A minibinder for the Vibrio sucrose repressor ScrR

The starting design is a 64-residue minibinder that lays its single helix across a largely nonpolar surface of the Vibrio sucrose operon repressor ScrR, while its first strand pairs with the target's backbone. All structures and outcomes here come from computation, and none has been measured.

Target sequence, possibly one domain of the protein: MVSLHDVAKRAGVSKSTVSRVVNDEYGVKQSTKDKVQQAIDELGYQTNLVARDLKSQRTNLVGVIVPRVASNATSQGVDGLSLAFEEAGKQVLLASTQLSYQKEIDFIKLFNQKRVEGIILYATHLDEALVSAISSSQAPVVLVGQDGSLFNIPSIVHDDLRVALPRVVGW

Starting binder sequence: SFEDVTRRIRLVIYDPKTGETTIYENEVPGKEISKIMAVTAAYKLLAIIAERRGKEATLTVTAV

The two are predicted to dock like this:
């Protein structure tokens, strides 16, 4: 059975350094993270994130909830955010609601059960039930496509000033 | 086609921590809007996660 001591020996670092990397604690150089991860992969060490600890539940998972995966717009968005998250060392769990409002709430709950560190939500609309689910979420939620300011929810929307002008009239 | 048309958009970013809305106006191809919004949201979420991680690390150092 591979131990943390075996990983530390292979990686050329202390056992506490391996523990810090496995628990994703800040203050560890990226070069050290890479050496420890390589040792973990070579030795087949498996981490048990559930038993780690009470205050530090760092999964390096993020959830992304989209209405549809097949649309060209969604696909391009997901490609962009996936690259950004990978560069930050996060793994993406992607869920499609297929335009079902209830599934938005269900996926927020499921992702919290999986202890994601954050959620990107492409909401179809905001109502009391969804706002309550977001407010109850342990993971921070960032909205895309719906303005969360009235509910103190971080959000990104676009406002196409030219779409409001009929192309028939002004163009 | 319609997707190839450059559009003038406002990208509106709300930050509840400051209570402020930041607005960026850009001319972008219509097909790039979804990507720009997604990448912006990803960086916003990463900033929130990083801030939480910094607060947790500070508490750990103080407790030792």
């Amino acid at each position: 059975m591979v131990s943390l001591h075996d990983v530390a020996k292979r990686a050329g670092v202390s056992k506490s350094t391996v523990s810090r990397v496995v628990n994703d604690e800040y203050g560890v150089k990226q070069s050290t993270k890479d050496k420890v991860q390589q040792a973990i992969d070579e030795l087949g060490y498996q981490t048990n994130l559930v038993a780690r600890d009470l205050k530090s539940q760092r999964t390096n998972l993020v959830g992304v909830i989209v209405p549809r995966v097949a649309s060209n717009a969604t696909s391009q968005g997901v490609d962009g955010l996936s690259l950004a998250f990978e560069e930050a060392g996060k793994q993406v769990l992607l869920a499609s609601t297929q335009l079902s409002y209830q599934k938005e709430i269900d996926f927020i709950k499921l992702f919290n059960q999986k202890r994601v560190e954050g959620i990107i939500l492409y909401a179809t609309h905001l109502d009391e039930a969804l706002v309550s689910a977001i407010s109850s979420s342990q993971a921070p939620v960032v909205l895309v496509g719906q303005d969360g300011s009235l509910f103190n929810i971080p959000s990104i929307v676009h406002d196409d000033l030219r779409v409001a002008l009929p192309r028939v009239v002004g163009w | 086609s319609f997707e190839d048309v450059t559009r003038r958009i406002r990208l509106v970013i709300y930050d509840p921590k400051t209570g402020e809305t930041t607005i960026y106006e850009n001319e972008v191809p219509g097909k790039e809007i979804s990507k720009i919004m997604a990448v912006t949201a990803a960086y916003k979420l990463l900033a929130i996660i990083a801030e939480r991680r910094g607060k947790e690390a500070t508490l750990t150092v103080t407790a030792v």

In the binder's first strand, Arg10, Val12 and Tyr14 form backbone hydrogen bonds with target Asp159, Val157 and Ser155. Along the helix, binder Met37, Ala38, Ala42, Leu45 and Leu46 cover a patch that includes target Leu81, Phe85, Ile120, Val142 and Ile156. At the helix's far end, binder Arg53 forms a salt bridge with target Glu117. Every mutation is in the binder and is made on the current lead, the best design up to that point.

Trial 1. What does A41E, in the middle of the helix, do to the starting design? Prediction: The modelled interaction gets stronger. Ala41 touches target Ile120, whereas the longer glutamate reaches Val144, Ser155 and Ile156. The binder repositions, bringing its Tyr24 against target Glu87 and Ala88 and its Met37 against Leu161, while giving up salt bridges to Asp159 and Asp160. Glu41 has no salt bridge of its own, so the benefit may come from the new placement more than from the charge. This variant becomes the current lead.

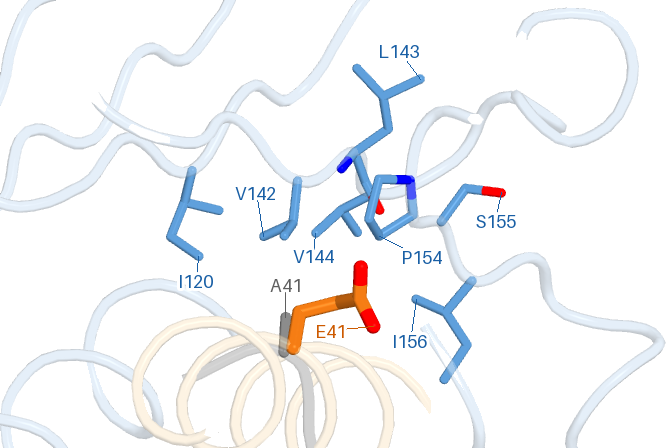
A41E near target Ile120, Val144, Ser155 and Ile156, with the old side chain gray, the new one orange and target residues blue. Each close-up shows one of several predicted models, with close polar atoms joined by dashes; the text counts only contacts that most of the models share.

Trial 2. How does the helix respond to S34D+A38G+A42G? Prediction: The variant underperforms badly in silico, and the model cannot place it reliably. In the lead, Ser34 meets target Ala73, Ala38 meets Gly77 and Leu81, and Ala42 meets Phe85. Glycine removes the methyl groups that make the alanines' contacts and tends to loosen a helix, while aspartate adds a charge. Any of these could contribute.

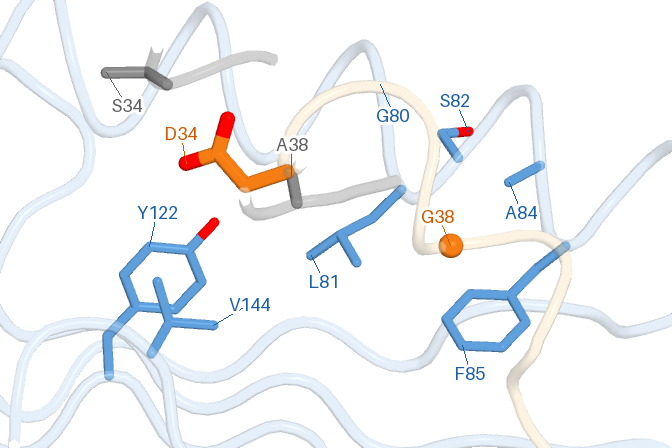
S34D and A38G near target Gly80, Leu81 and Tyr122, with the variant overlaid on the earlier pose.

Trial 3. What happens with the helix mutation A38E? Prediction: It is expected to weaken binding greatly. Ala38 fits against target Gly77 and Leu81, but the glutamate only grazes Tyr122, and the binder moves. Where two helices approach this closely, there is probably little room for a long side chain and little to satisfy its charge.

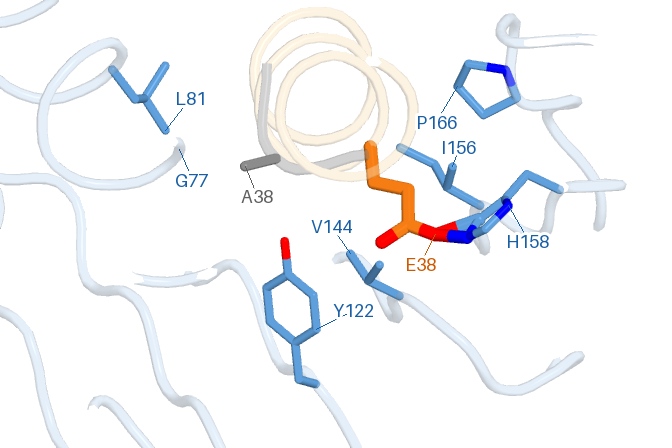
A38E with target Gly77, Leu81 and Tyr122.

Trial 4. What follows from E41Y, which puts a ring at mid-helix? Prediction: The modelled interaction gets much weaker. Tyrosine keeps target Val144 and Ile156 but trades Ser155 for Tyr122. The binder shifts, recovering backbone bonds from its first strand while losing the contacts of its Tyr24 with Glu87 and Ala88 and of its Met37 with Leu161. The rigid ring may be too bulky for the lead's arrangement.

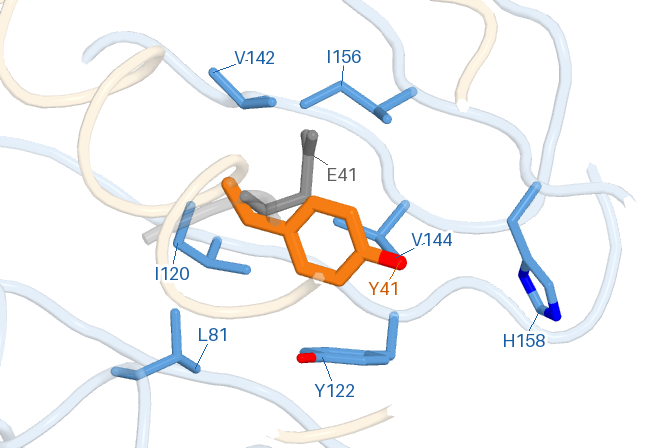
E41Y with target Tyr122, Val144 and Ile156.

Trial 5. How does F2Q+I48F+T62R, spanning the opening loop, helix and third strand, compare with the current lead? Prediction: It falls far behind in silico. Phe2 rests against target Arg162 and Thr62 against Pro166, and neither polar replacement holds a lasting contact. Phe48 keeps the isoleucine's partners Pro140 and Pro154 but exchanges Trp171 for Val142. The binder also moves, and the three mutations' effects cannot be separated.

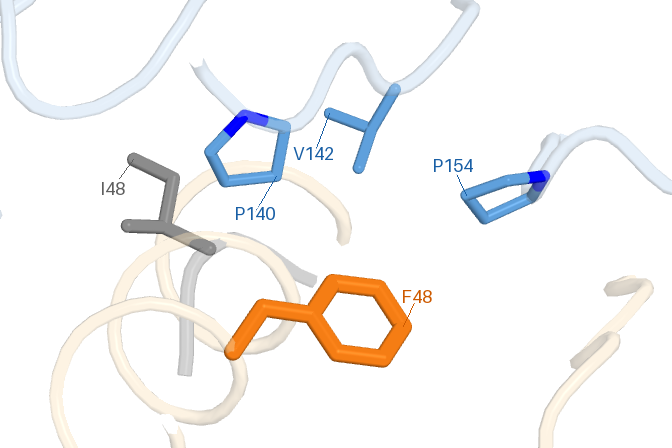
I48F with target Pro140, Val142 and Pro154, the old binder overlaid on the new pose.

Trial 6. What does F2P do in the opening loop? Prediction: This single mutation is predicted to weaken binding sharply. Proline fails to replace the phenylalanine's contact with target Arg162. As in the previous trial, the binder's Arg8 gains a backbone bond to target Leu161 while its Tyr24 and Met37 lose contacts. The aromatic ring therefore seems to help hold the whole binder in position.

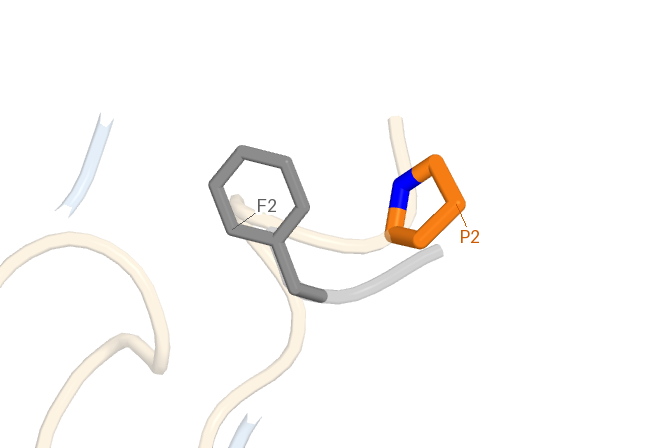
F2P, with the old binder overlaid on the new pose and no target residue near enough to draw.

Trial 7. What comes of Y43R on the helix? Prediction: A much weaker modelled interaction results. Tyr43 lies against target Ala84 and hydrogen-bonds to Glu87. Arginine could in principle pair with that glutamate, yet it finds no stable partner, and the binder's Tyr24 loses Glu87 and Ala88 as the pose changes. This site appears to suit a flat ring with a polar tip better than a flexible positive chain.

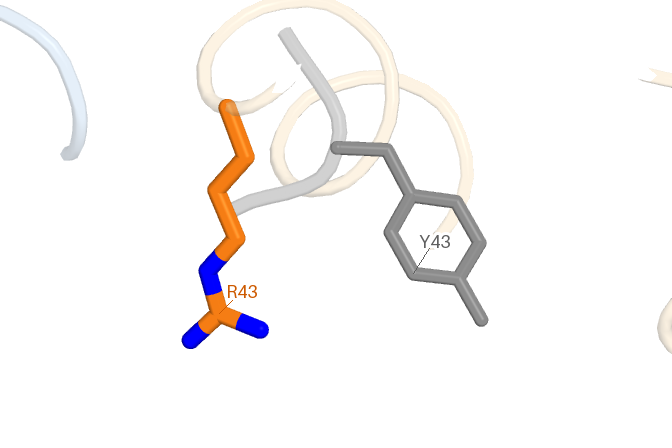
Y43R, with the old binder overlaid on the new pose and no target residue within drawing range.

Trial 8. How does R7H+S34H+A42G, in the first strand and helix, fare? Prediction: It underperforms by a wide margin in silico, with no trustworthy placement on the target. In the lead, Arg7 hydrogen-bonds to the backbone of target Leu161, Ser34 touches Ala73 and Ala42 touches Phe85. Like trial 2, this variant enlarges residue 34 and puts glycine at 42, which casts suspicion on those changes without isolating either.

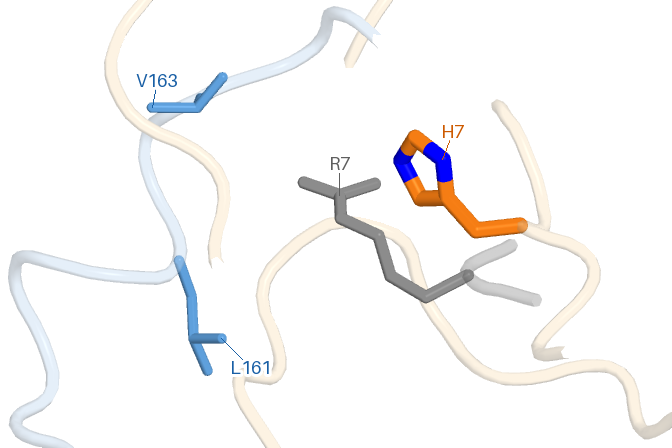
R7H near target Leu161 and Val163, with the variant overlaid on the earlier pose.

Trial 9. What is the effect of F2P+Y24L+E41A, in the opening loop, second strand and helix? Prediction: The modelled interaction gets far weaker. Pro2 loses target Arg162, Leu24 loses the tyrosine's hold on Glu87 and Ala88, and Ala41 only brushes Ile120, Val142, Val144 and Ile156 in the shifted complex. Since F2P is very costly alone, this says little about the other mutations.

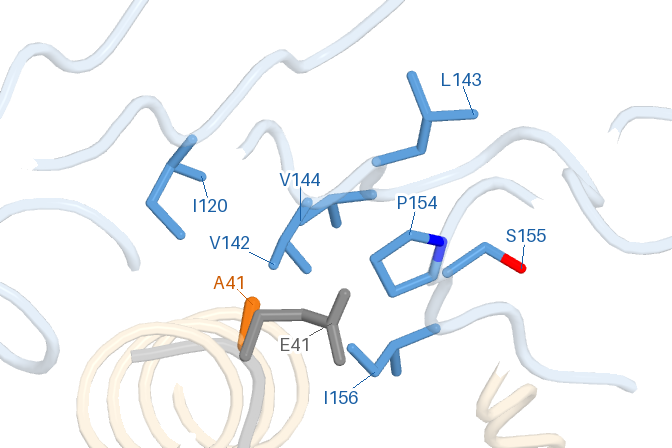
E41A with target Ile120, Val142, Val144 and Ile156.

Trial 10. Where does F2H+V39L+R53E, in the opening loop and helix, leave the design? Prediction: It is predicted to weaken binding, though less severely than the preceding trials. His2 loses target Arg162, and residue 39 moves its contact from Gly80 to Ala84. Arg53 pairs with target Glu117 while lying near the positive Arg58 and Lys90; Glu53 instead pairs with Arg58 and lies near the negative Glu117. Either charge thus meets both attraction and repulsion, and no single mutation can be blamed.

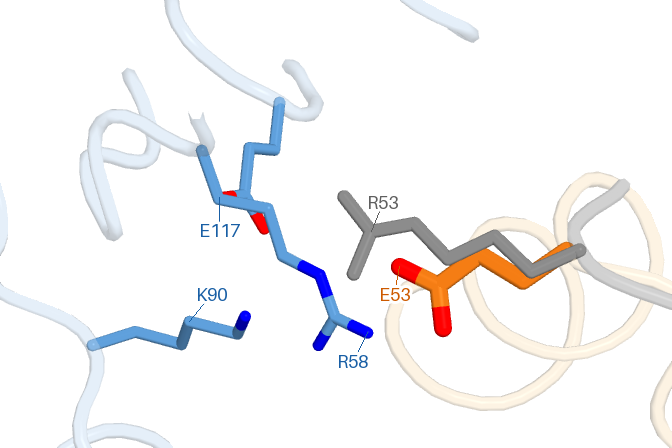
R53E with target Arg58, Lys90 and Glu117.

Trial 11. What does R7H+N26Q+E41A, in the first two strands and the helix, bring? Prediction: The variant outperforms the current lead in silico. Asn26 only skims target Glu87, whereas glutamine, one carbon longer, hydrogen-bonds to the backbone of Gly80 and lies against Leu83. His7 gives up the arginine's bond to Leu161 and lightly touches Leu165, and Ala41 keeps only Ile156. Gln26's new contacts are a plausible source of the gain, although it is not tested alone. The new lead carries R7H and N26Q, with residue 41 back to alanine.

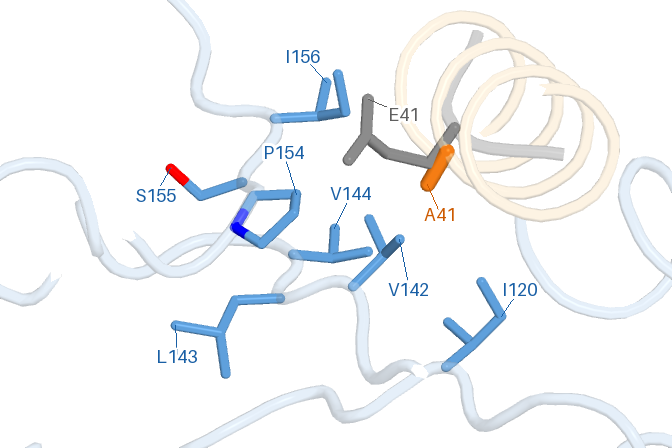
E41A with target Val144, Ser155 and Ile156.

Trial 12. How does the current lead take S34V, near the start of the helix? Prediction: Its modelled interaction gets much weaker. Valine touches target Ala73 just as serine does, so the local contact does not explain the result. The binder shifts, its Phe2 leaving target Leu161 and its Tyr24 leaving Glu87 and Ala88. Every replacement so far is larger than serine, suggesting that space here is tight.

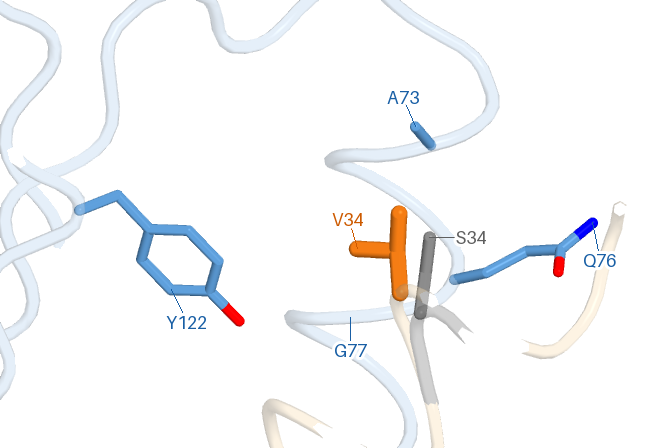
S34V with target Ala73, Gln76 and Gly77.

Trial 13. What about F2L+A41L+L45I, nonpolar swaps in the opening loop and helix? Prediction: Together they are expected to weaken binding substantially. Residue 2 moves from target Leu161 and Leu165 to Val163 and Ala164. Leu41 adds Ile120 and Val144, but Ile45 loses the leucine's contacts with Ile119 and Pro140. The binder's Ile33, Ser34 and Met37 also lose partners, so the reshaped middle of the helix may be unseating its start.

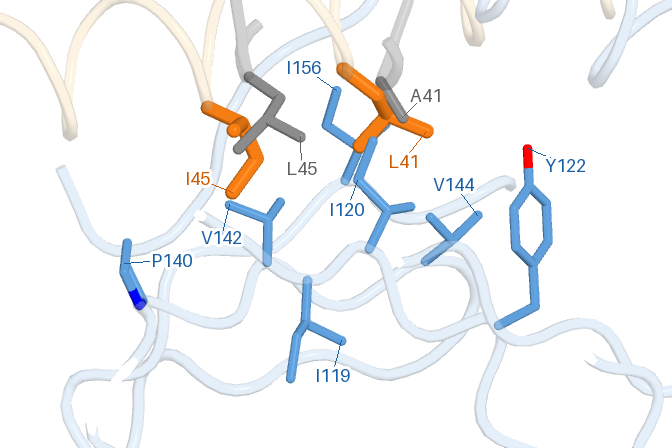
L45I and A41L with target Ile119, Ile120, Pro140, Val144 and Ile156.

Trial 14. How does S34V+I49F+R53E, all on the helix, turn out? Prediction: In silico it underperforms heavily. Val34 still meets target Ala73. Phe49 extends beyond the isoleucine's partner Glu117 to Val62, Lys90 and Gly118, and Glu53 trades the Glu117 salt bridge for one with Arg58. The binder's Phe2 and Tyr24 lose the same contacts as with S34V alone, so that mutation may be enough to account for the decline.

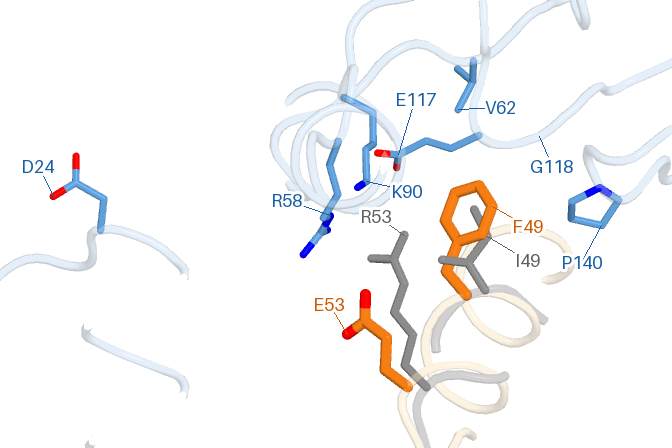
I49F and R53E with target Arg58, Val62, Lys90 and Glu117.

Trial 15. What changes with the helix mutations K35F+I49V+R52Q? Prediction: The modelled interaction weakens greatly. Phe35 adds target Asp79 and Leu83 to the lysine's contact with Gly80, and Val49 still touches Glu117. The shorter Gln52 loses the arginine's hydrogen bond to the Gln138 backbone and hardly reaches Pro140. Losing that anchor may matter, but the binder also shifts and the mutations are not tested separately.

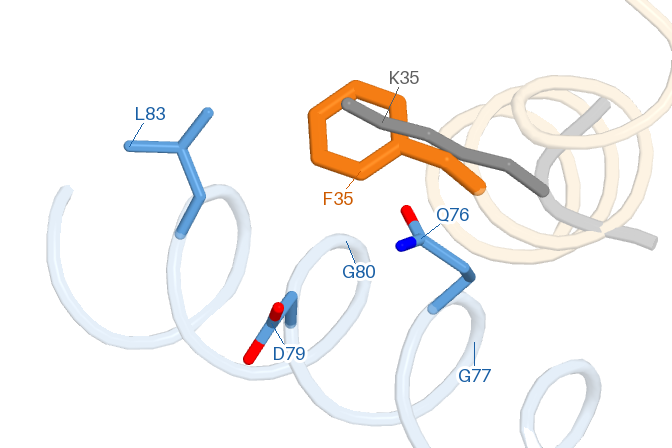
K35F with target Asp79, Gly80 and Leu83.

Trial 16. What does A41I do at mid-helix? Prediction: The variant underperforms in silico, clearly but not drastically. Isoleucine adds target Leu81, Ile120 and Val144 to alanine's contact with Ile156. Meanwhile, binder Phe2, Ile33 and Ser34 lose Leu161, His158 and Ala73. Filling this space with a branched side chain seems to cost more elsewhere than it gains locally.

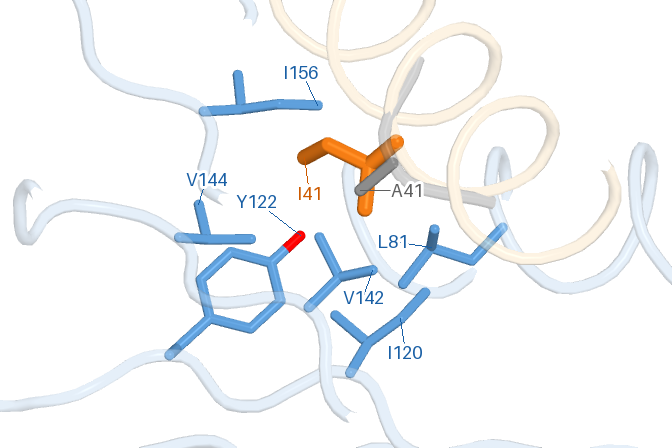
A41I with target Leu81, Ile120, Val144 and Ile156.

The best design overall is that of trial 11. It differs from the start only by R7H+N26Q, far outperforms it in silico, and has a confidently predicted interface.

Final binder sequence: SFEDVTHRIRLVIYDPKTGETTIYEQEVPGKEISKIMAVTAAYKLLAIIAERRGKEATLTVTAV

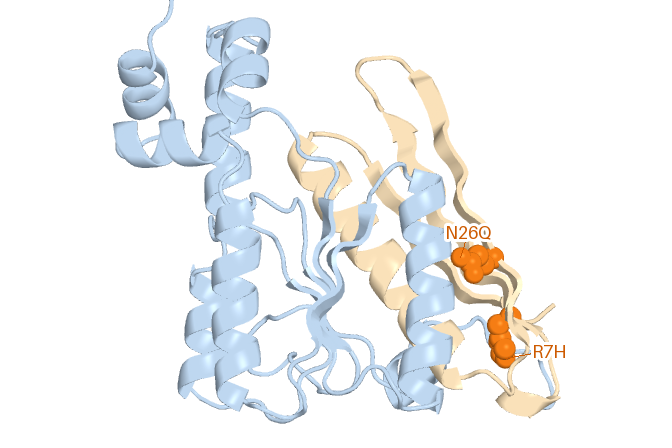
The final complex, with the target pale blue, the binder pale orange and side chains that differ from the start as orange spheres.

What does this target want from a binder? The predictions favor a closely fitting helix, with small Ser34, Ala38 and Ala42 facing target Ala73, Gly77, Leu81 and Phe85. Larger nonpolar residues, Met37, Leu45, Leu46 and Ile48, cover the surface around target Phe85, Ile120, Pro140 and Ile156. Binder position 41 is subtler: glutamate helps the starting design and the best design has alanine, while tyrosine and isoleucine each do worse than the residue they replace.

Around this core, the predictions favor binder Phe2 against target Leu161 and Leu165, Tyr24 against Glu87 and Ala88, Tyr43 against Ala84, and Gln26, in company with His7, reaching the Gly80 backbone. Binder Arg52 and Arg53 provide polar links to target Gln138 and Glu117, though neither is tested alone. The models discourage enlarging residues 34 or 38, removing the rings at 2 or 43 and, less certainly, putting glycine in the helix. Extra contacts at one position are a poor guide when they displace the rest of the binder.